# Nanobody mutants against an Elizabethkingia DUF551 domain-containing protein

Target, the DUF551 domain-containing protein from Elizabethkingia: MKRLEQLYTEMKSEIPFVVNEELKPYILELAQIYAREVAKASLERAKKELVKSCKDVLPTTYRTGIWDGKNSDVVIAISKSGKYHVAFFNDGFMDGEKFECWYDENEYLIEEEITHWMELDYFKESITNESNITLL

Starting nanobody (VHH), numbered sequentially rather than by an antibody scheme: EVQLVESGGGLVQPGGSLRLSCAASGYSISYLSMGWYRQAPGKGREFVAAITRSGITEYADSVKGRFTISRDNSKNTVYLQMNSLRAEDTAVYYCAAKAGTTRPRKYWGQGTQVTVSS

This is the structural model for those sequences.
Amino acid sequence: MKRLEQLYTEMKSEIPFVVNEELKPYILELAQIYAREVAKASLERAKKELVKSCKDVLPTTYRTGIWDGKNSDVVIAISKSGKYHVAFFNDGFMDGEKFECWYDENEYLIEEEITHWMELDYFKESITNESNITLL
Amino acid sequence: EVQLVESGGGLVQPGGSLRLSCAASGYSISYLSMGWYRQAPGKGREFVAAITRSGITEYADSVKGRFTISRDNSKNTVYLQMNSLRAEDTAVYYCAAKAGTTRPRKYWGQGTQVTVSS
Repeated sequence: MKRLEQLYTEMKSEIPFVVNEELKPYILELAQIYAREVAKASLERAKKELVKSCKDVLPTTYRTGIWDGKNSDVVIAISKSGKYHVAFFNDGFMDGEKFECWYDENEYLIEEEITHWMELDYFKESITNESNITLL
Repeated sequence: EVQLVESGGGLVQPGGSLRLSCAASGYSISYLSMGWYRQAPGKGREFVAAITRSGITEYADSVKGRFTISRDNSKNTVYLQMNSLRAEDTAVYYCAAKAGTTRPRKYWGQGTQVTVSS
């Protein structure tokens, strides 16, 4: 509140009109409501950057062998039911057919639909350089 | 449930030959893409050769012209004929299978040791 009081005083000194002091508590309360709304929106945006939707973006994949297609680094995959998996994303072609699927760290296929994922390490360079243009 | 059992490994001199076999059970290999991988001590697993369900083959550059993958669906078995063996071919050789095309399920054998030494 002390910083908000200081801003109120500074604003008052720069405007050409006299502010009714009976309005001060309402003006400060409105400013606090707005500040909380901005903070909440910023937090929600940060959460969306951490937990990614498969509809928007999939983990970056790299070729690891001739036959295997391309694999991502290990991430946390989140299934439709809300279960968490330590997993990697795999894309490629099998007999001319494109495939996209998820494997756990033991290379067992994850049968449930994966809807969201997050970086195992937020600062992991292999994940950040192309898909993380809007670093916070 | 696919189970894979490799055999035919052993000790051989440089320039020699070995034939590896991978016997599958629990599923017909006619529905599987089959492959061979190898792992030398202190190194990662390395692709060697693969054969699709339709019979298309692929080889790592290091083995092209020396190794031949083949399949015998009637015996439910995949082979790796290894000729002109070199010391750098020394590794544990693993049979692998992939079931399905859009969501491939992977299976691995236990491995068979190949040692190329004079």

All structures were computed, and every statement about binding is a prediction from a modelled interface, not a measurement.

## 1. A96I

The CDR3 mutant A96I was predicted to bind better than the starting nanobody, which could not be placed reliably on the target. The new isoleucine rested against W67 in a target loop, probably offering the indole ring more nonpolar surface than alanine could. This mutant became the reference.

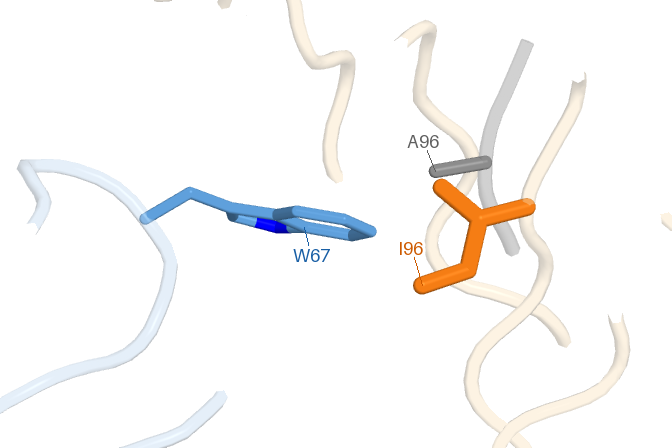
A96I beside target W67, with the old side chain gray, the new one orange and target residues blue. The close-ups each come from a single predicted structure, whose polar contacts are dashed; the text follows the consensus of the predictions, so the two can differ.

## 2. A50L

A50L, in CDR2, was predicted to bind worse and was discarded. Binder A50 had lain against target W67, whereas the leucine mutant had no dependable placement. The space beside the ring may have been too tight for a larger side chain.

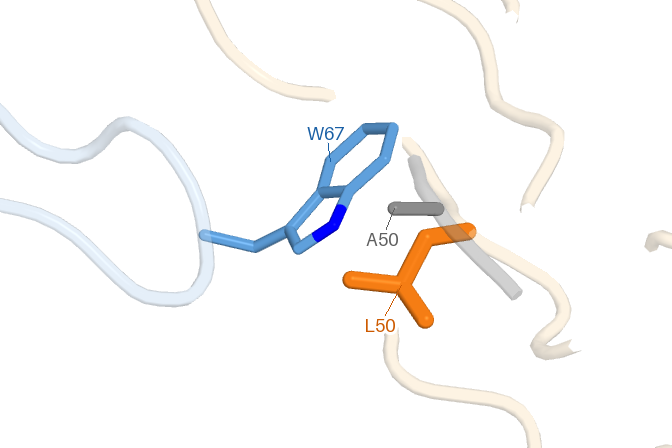
A50L with target W67.

## 3. G100K

With G100K in CDR3, predicted binding was worse than for the reference. The glycine had only grazed target M94, and with lysine the complex became uncertain. Added bulk, positive charge or reduced backbone freedom could have been responsible.

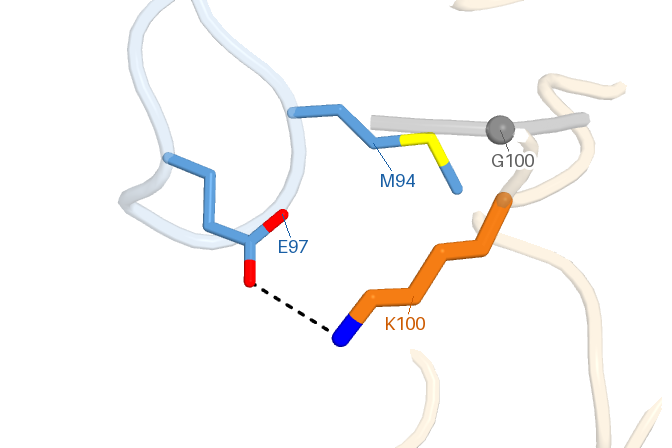
G100K with target M94 and E97.

## 4. Y59K, G100R and K106N

Combining Y59K in CDR2 with G100R and K106N in CDR3 gave a mutant predicted to bind far worse, with no reliable binding mode. In the reference, binder Y59 had no persistent target contact, while binder K106 leaned on target Y103 and formed a salt bridge with target E107. The mutant removed that lysine and again put a long, basic residue at binder position 100, but the effects could not be separated.

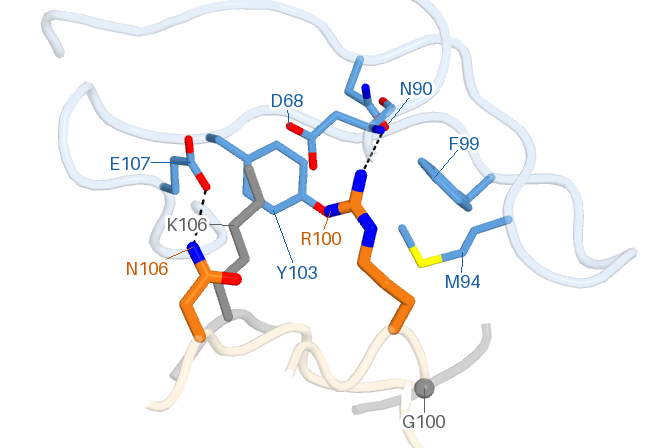
G100R and K106N with target residues including M94, Y103 and E107.

## 5. T102S

The CDR3 mutant T102S was predicted to bind about as well as the reference and was not retained. The threonine had a main-chain hydrogen bond with E100 in a target strand; serine only brushed target K98, F99 and E100. Binder S33 gained contact with target M94, perhaps offsetting the loss.

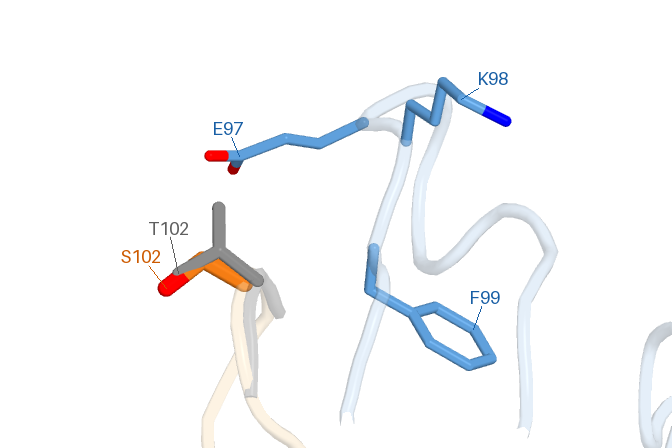
T102S with target E97, K98 and F99.

## 6. T52Y

T52Y in CDR2 left predicted binding essentially unchanged. The threonine had just reached target D95, whereas tyrosine spread across target W67, M94 and D95, and binder F47 met target I66. However, binder S33 lost its hydrogen bond to target W67. The extra contact brought no net benefit, and the reference stood.

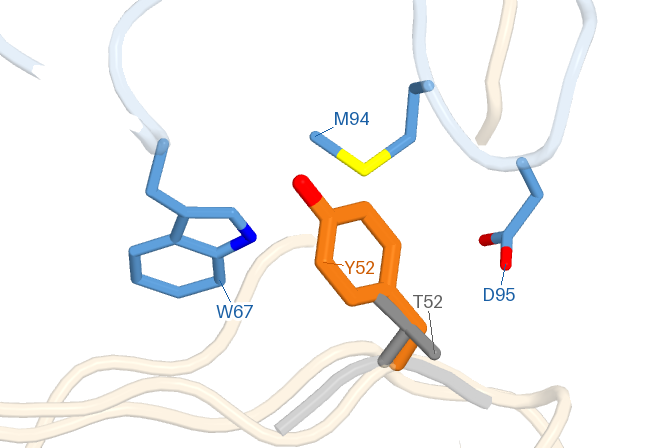
T52Y with target W67, M94 and D95.

## 7. S33A

S33A, in CDR1, was predicted to bind better and became the reference, retaining A96I. Serine had touched and hydrogen-bonded to target W67; alanine nestled against both W67 and target M94, suggesting that a small nonpolar group suited this hydrophobic spot. Binder T52 gained contact with target M94 and D95, including a hydrogen bond to the latter. Binder R53 lost its salt bridge to target D95, and binder P104 its contact with target M94.

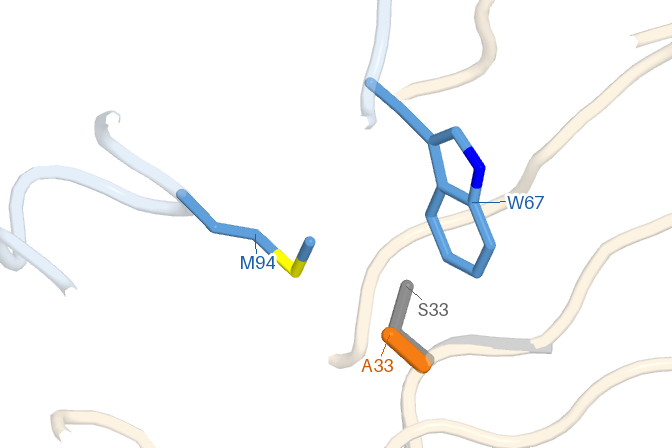
S33A with target W67 and M94.

## 8. M34P, T101H and R103K

The mutant carrying M34P in CDR1 with T101H and R103K in CDR3 was predicted to bind better, and all three mutations were carried forward. Proline, like methionine, only skimmed target W67. Histidine kept the threonine's hydrogen bond to target E97 and also lay against that residue. Lysine preserved contact with target C101 and L109 but lacked the arginine's salt bridge to target E111 and its hydrogen bonds to the backbone of target I110 and E111.

Elsewhere, binder K106 gained a salt bridge to target D68, and binder T52 lost its packing against target D95. No single mutation could be credited with the improvement.

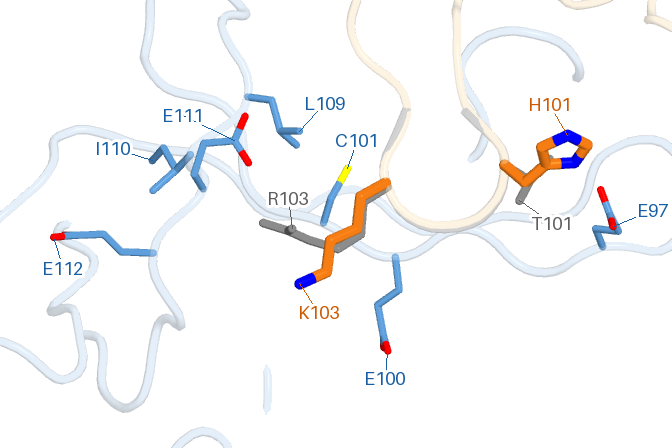
R103K and T101H with target residues including E97, C101, L109 and E111.

## 9. G35A, S54N and A99L

Together, G35A in CDR1, S54N in CDR2 and A99L in CDR3 were predicted to bind far worse than the new reference. The added alanine reached target W67 and the leucine grazed target M94, where neither original residue had made lasting contact. The asparagine, however, lost the serine's hydrogen bonds and packing with target D95.

Binder T52 lost its contacts with target M94 and D95, and binder H101 its hydrogen bond to target E97. New links from binder R53 to target D95 and from binder K98 to the backbone of target F93 apparently did not compensate.

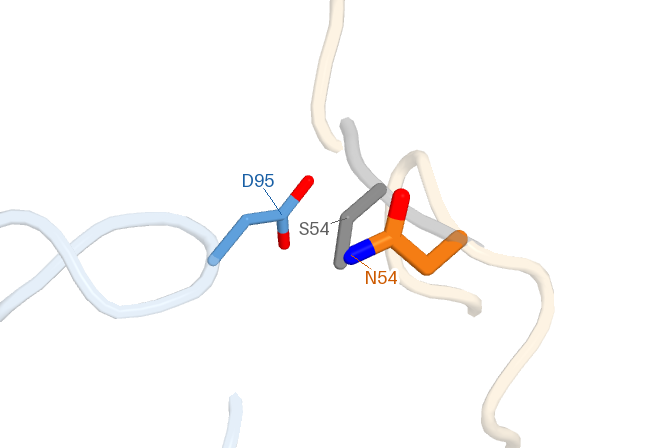
S54N, as modelled in the triple mutant, with target D95.

## 10. K98W, H101E and R105W

The CDR3 mutations K98W, H101E and R105W yielded far worse predicted binding and no trustworthy placement. Binder K98 had lain along target W67 and hydrogen-bonded to its backbone, binder H101 had engaged target E97, and binder R105 had touched target L109 and paired with target E111. Replacing two basic residues and adding a glutamate plausibly disfavored this acidic surface, although tryptophan bulk may also have contributed.

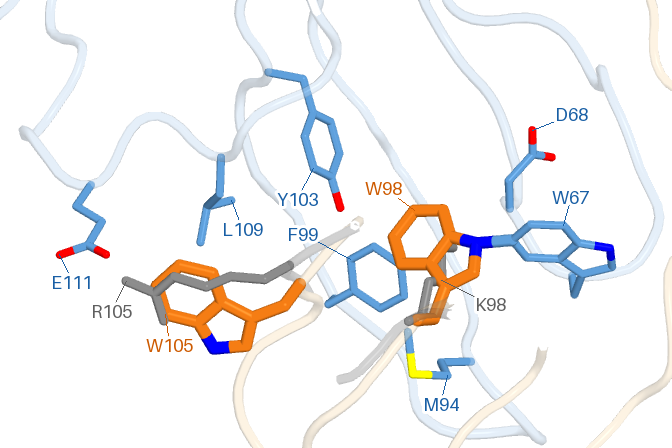
K98W and R105W with target residues including W67, L109 and E111.

## 11. S54N

On its own, S54N was predicted to bind much like the reference and was not adopted. Asparagine lacked the serine's side-chain hydrogen bond to target D95 but kept the backbone hydrogen bond and packing. This mutation alone therefore did not account for mutant 9.

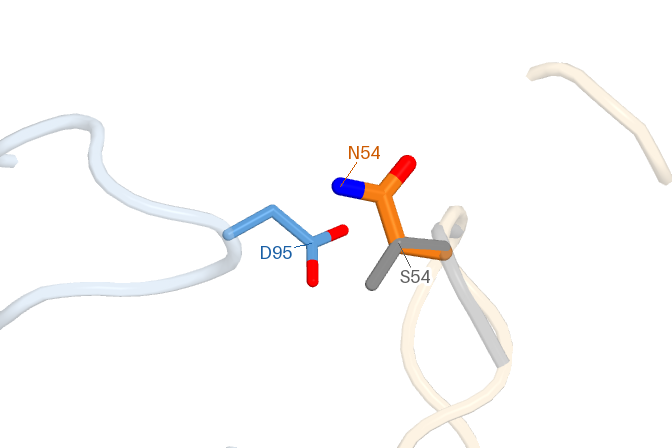
S54N with target D95.

## 12. S54I

Predicted binding also held steady with S54I, leaving the reference in place. Isoleucine maintained the backbone hydrogen bond and packing with target D95, again suggesting that the serine hydroxyl was dispensable. Binder K106 lost its salt bridge to target D68 without evident net cost.

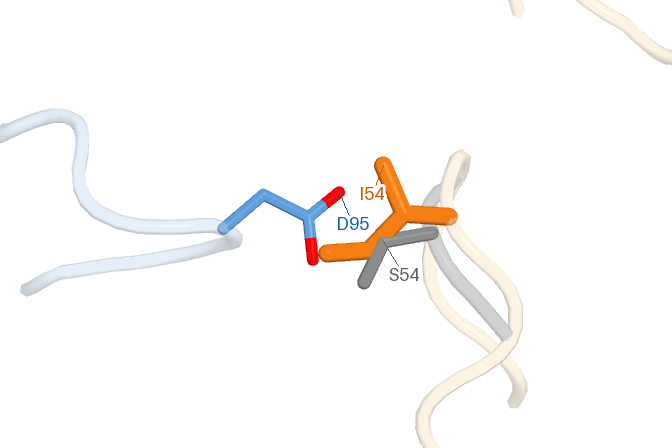
S54I with target D95.

## 13. A99L

A99L alone was predicted to bind far worse. Neither alanine nor leucine consistently touched the target, so the contacts did not explain the result; an effect on CDR3 shape was one possibility. This mutation may have been enough to cause the decline in mutant 9.

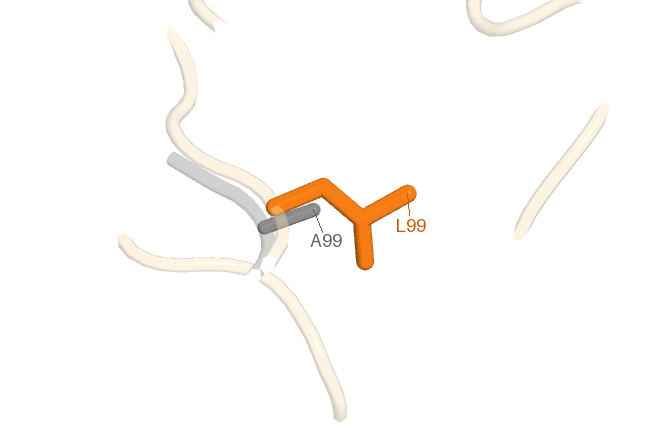
A99L, with no target residue close enough to be drawn.

## 14. K106M

The CDR3 mutant K106M was predicted to bind far worse and could not be positioned with confidence. The lysine had rested on target Y103 while bridging to target D68 and E107. Because methionine is similarly long but neutral, the positive charge probably mattered, consistent with mutant 4.

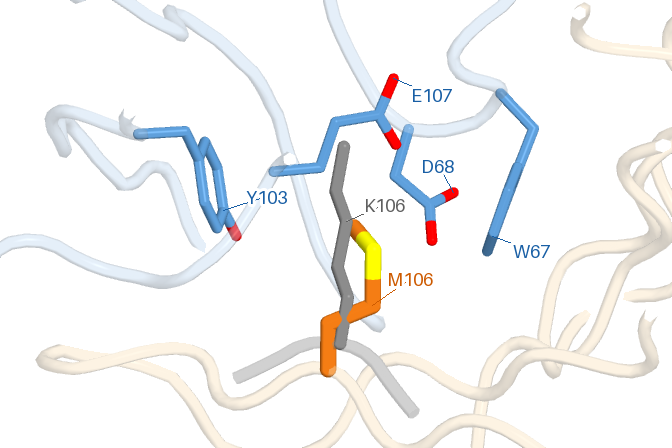
K106M with target W67, D68, Y103 and E107.

## 15. R105N

R105N, also in CDR3, made predicted binding far worse and left the complex poorly defined. The arginine had run alongside target L109 to form a salt bridge with target E111. Asparagine probably lacked both the reach and the charge for this role.

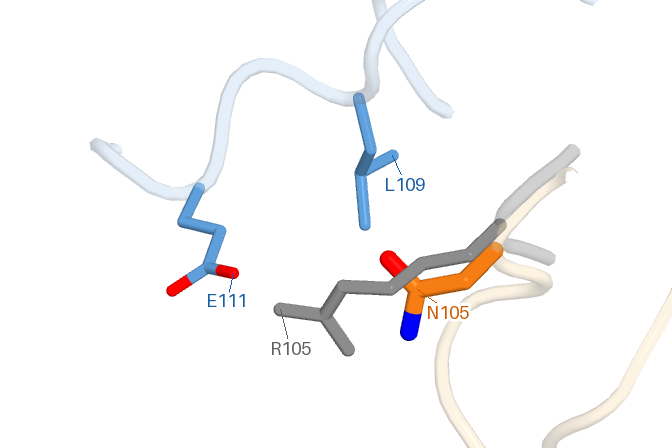
R105N with target L109 and E111.

## 16. I56D

For I56D in CDR2, the prediction was far worse binding. Isoleucine had lightly touched target D95, whereas aspartate made no stable contact, although binder R53 gained a salt bridge to that target residue. Repulsion between the nearby carboxylates was a plausible cause.

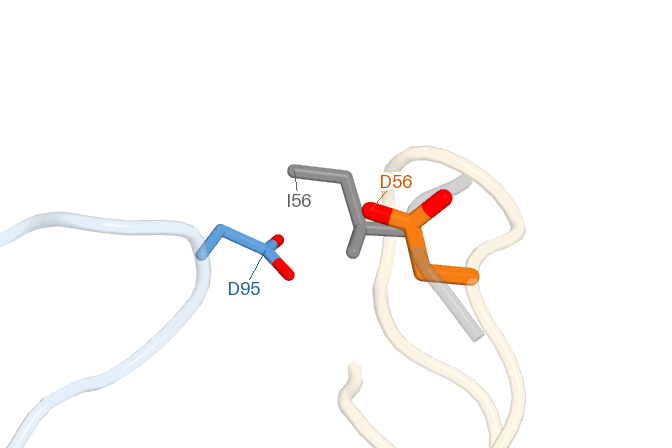
I56D with target D95.

## 17. S54F

S54F was predicted to bind far worse. The serine had been hydrogen-bonded to target D95, but the phenylalanine mutant had no convincing placement. Since asparagine and isoleucine were tolerated here, the large aromatic ring was a likelier cause than the missing hydroxyl.

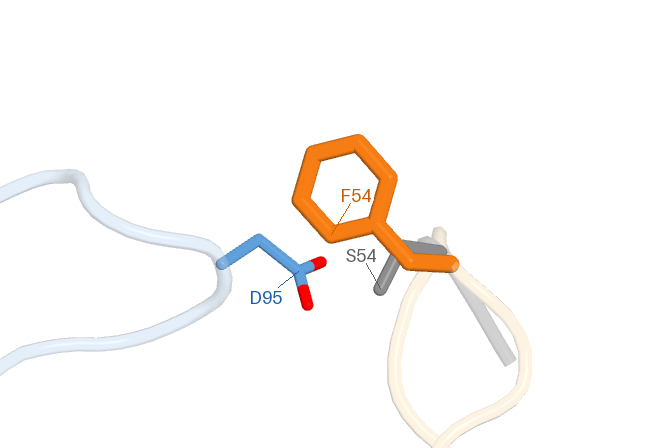
S54F laid onto the reference pose, with target D95.

## Final design and target preferences

Mutant 8 was the best overall, carrying S33A, M34P, A96I, T101H and R103K. It was predicted to bind far better than the starting nanobody, with moderate confidence in the modelled interface.

Final sequence: EVQLVESGGGLVQPGGSLRLSCAASGYSISYLAPGWYRQAPGKGREFVAAITRSGITEYADSVKGRFTISRDNSKNTVYLQMNSLRAEDTAVYYCIAKAGHTKPRKYWGQGTQVTVSS

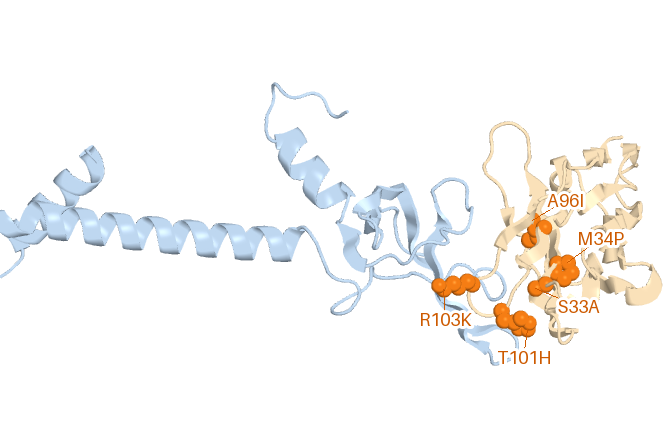
The final complex, with the target pale blue, the binder pale orange and side chains that differ from the start as orange spheres.

The predictions favored a close nonpolar fit around target W67 and M94: small alanines at binder positions 33 and 50, and a larger isoleucine at 96. Binder Y37 and K98 also contacted target W67, and binder E58 and K98 hydrogen-bonded to the backbone of that loop.

Along the target strands, binder H101, T102, K103 and P104 supplied hydrogen bonds and packing. Long, positively charged side chains were favored at binder positions 105 and 106, facing target E111 and E107. Near target D95, binder position 54 accepted small or medium residues that preserved its backbone hydrogen bond.

The predictions argued against neutralizing binder R105 or K106, placing aspartate at binder position 56, or introducing leucine at 50 or 99, phenylalanine at 54 or a long basic residue at 100.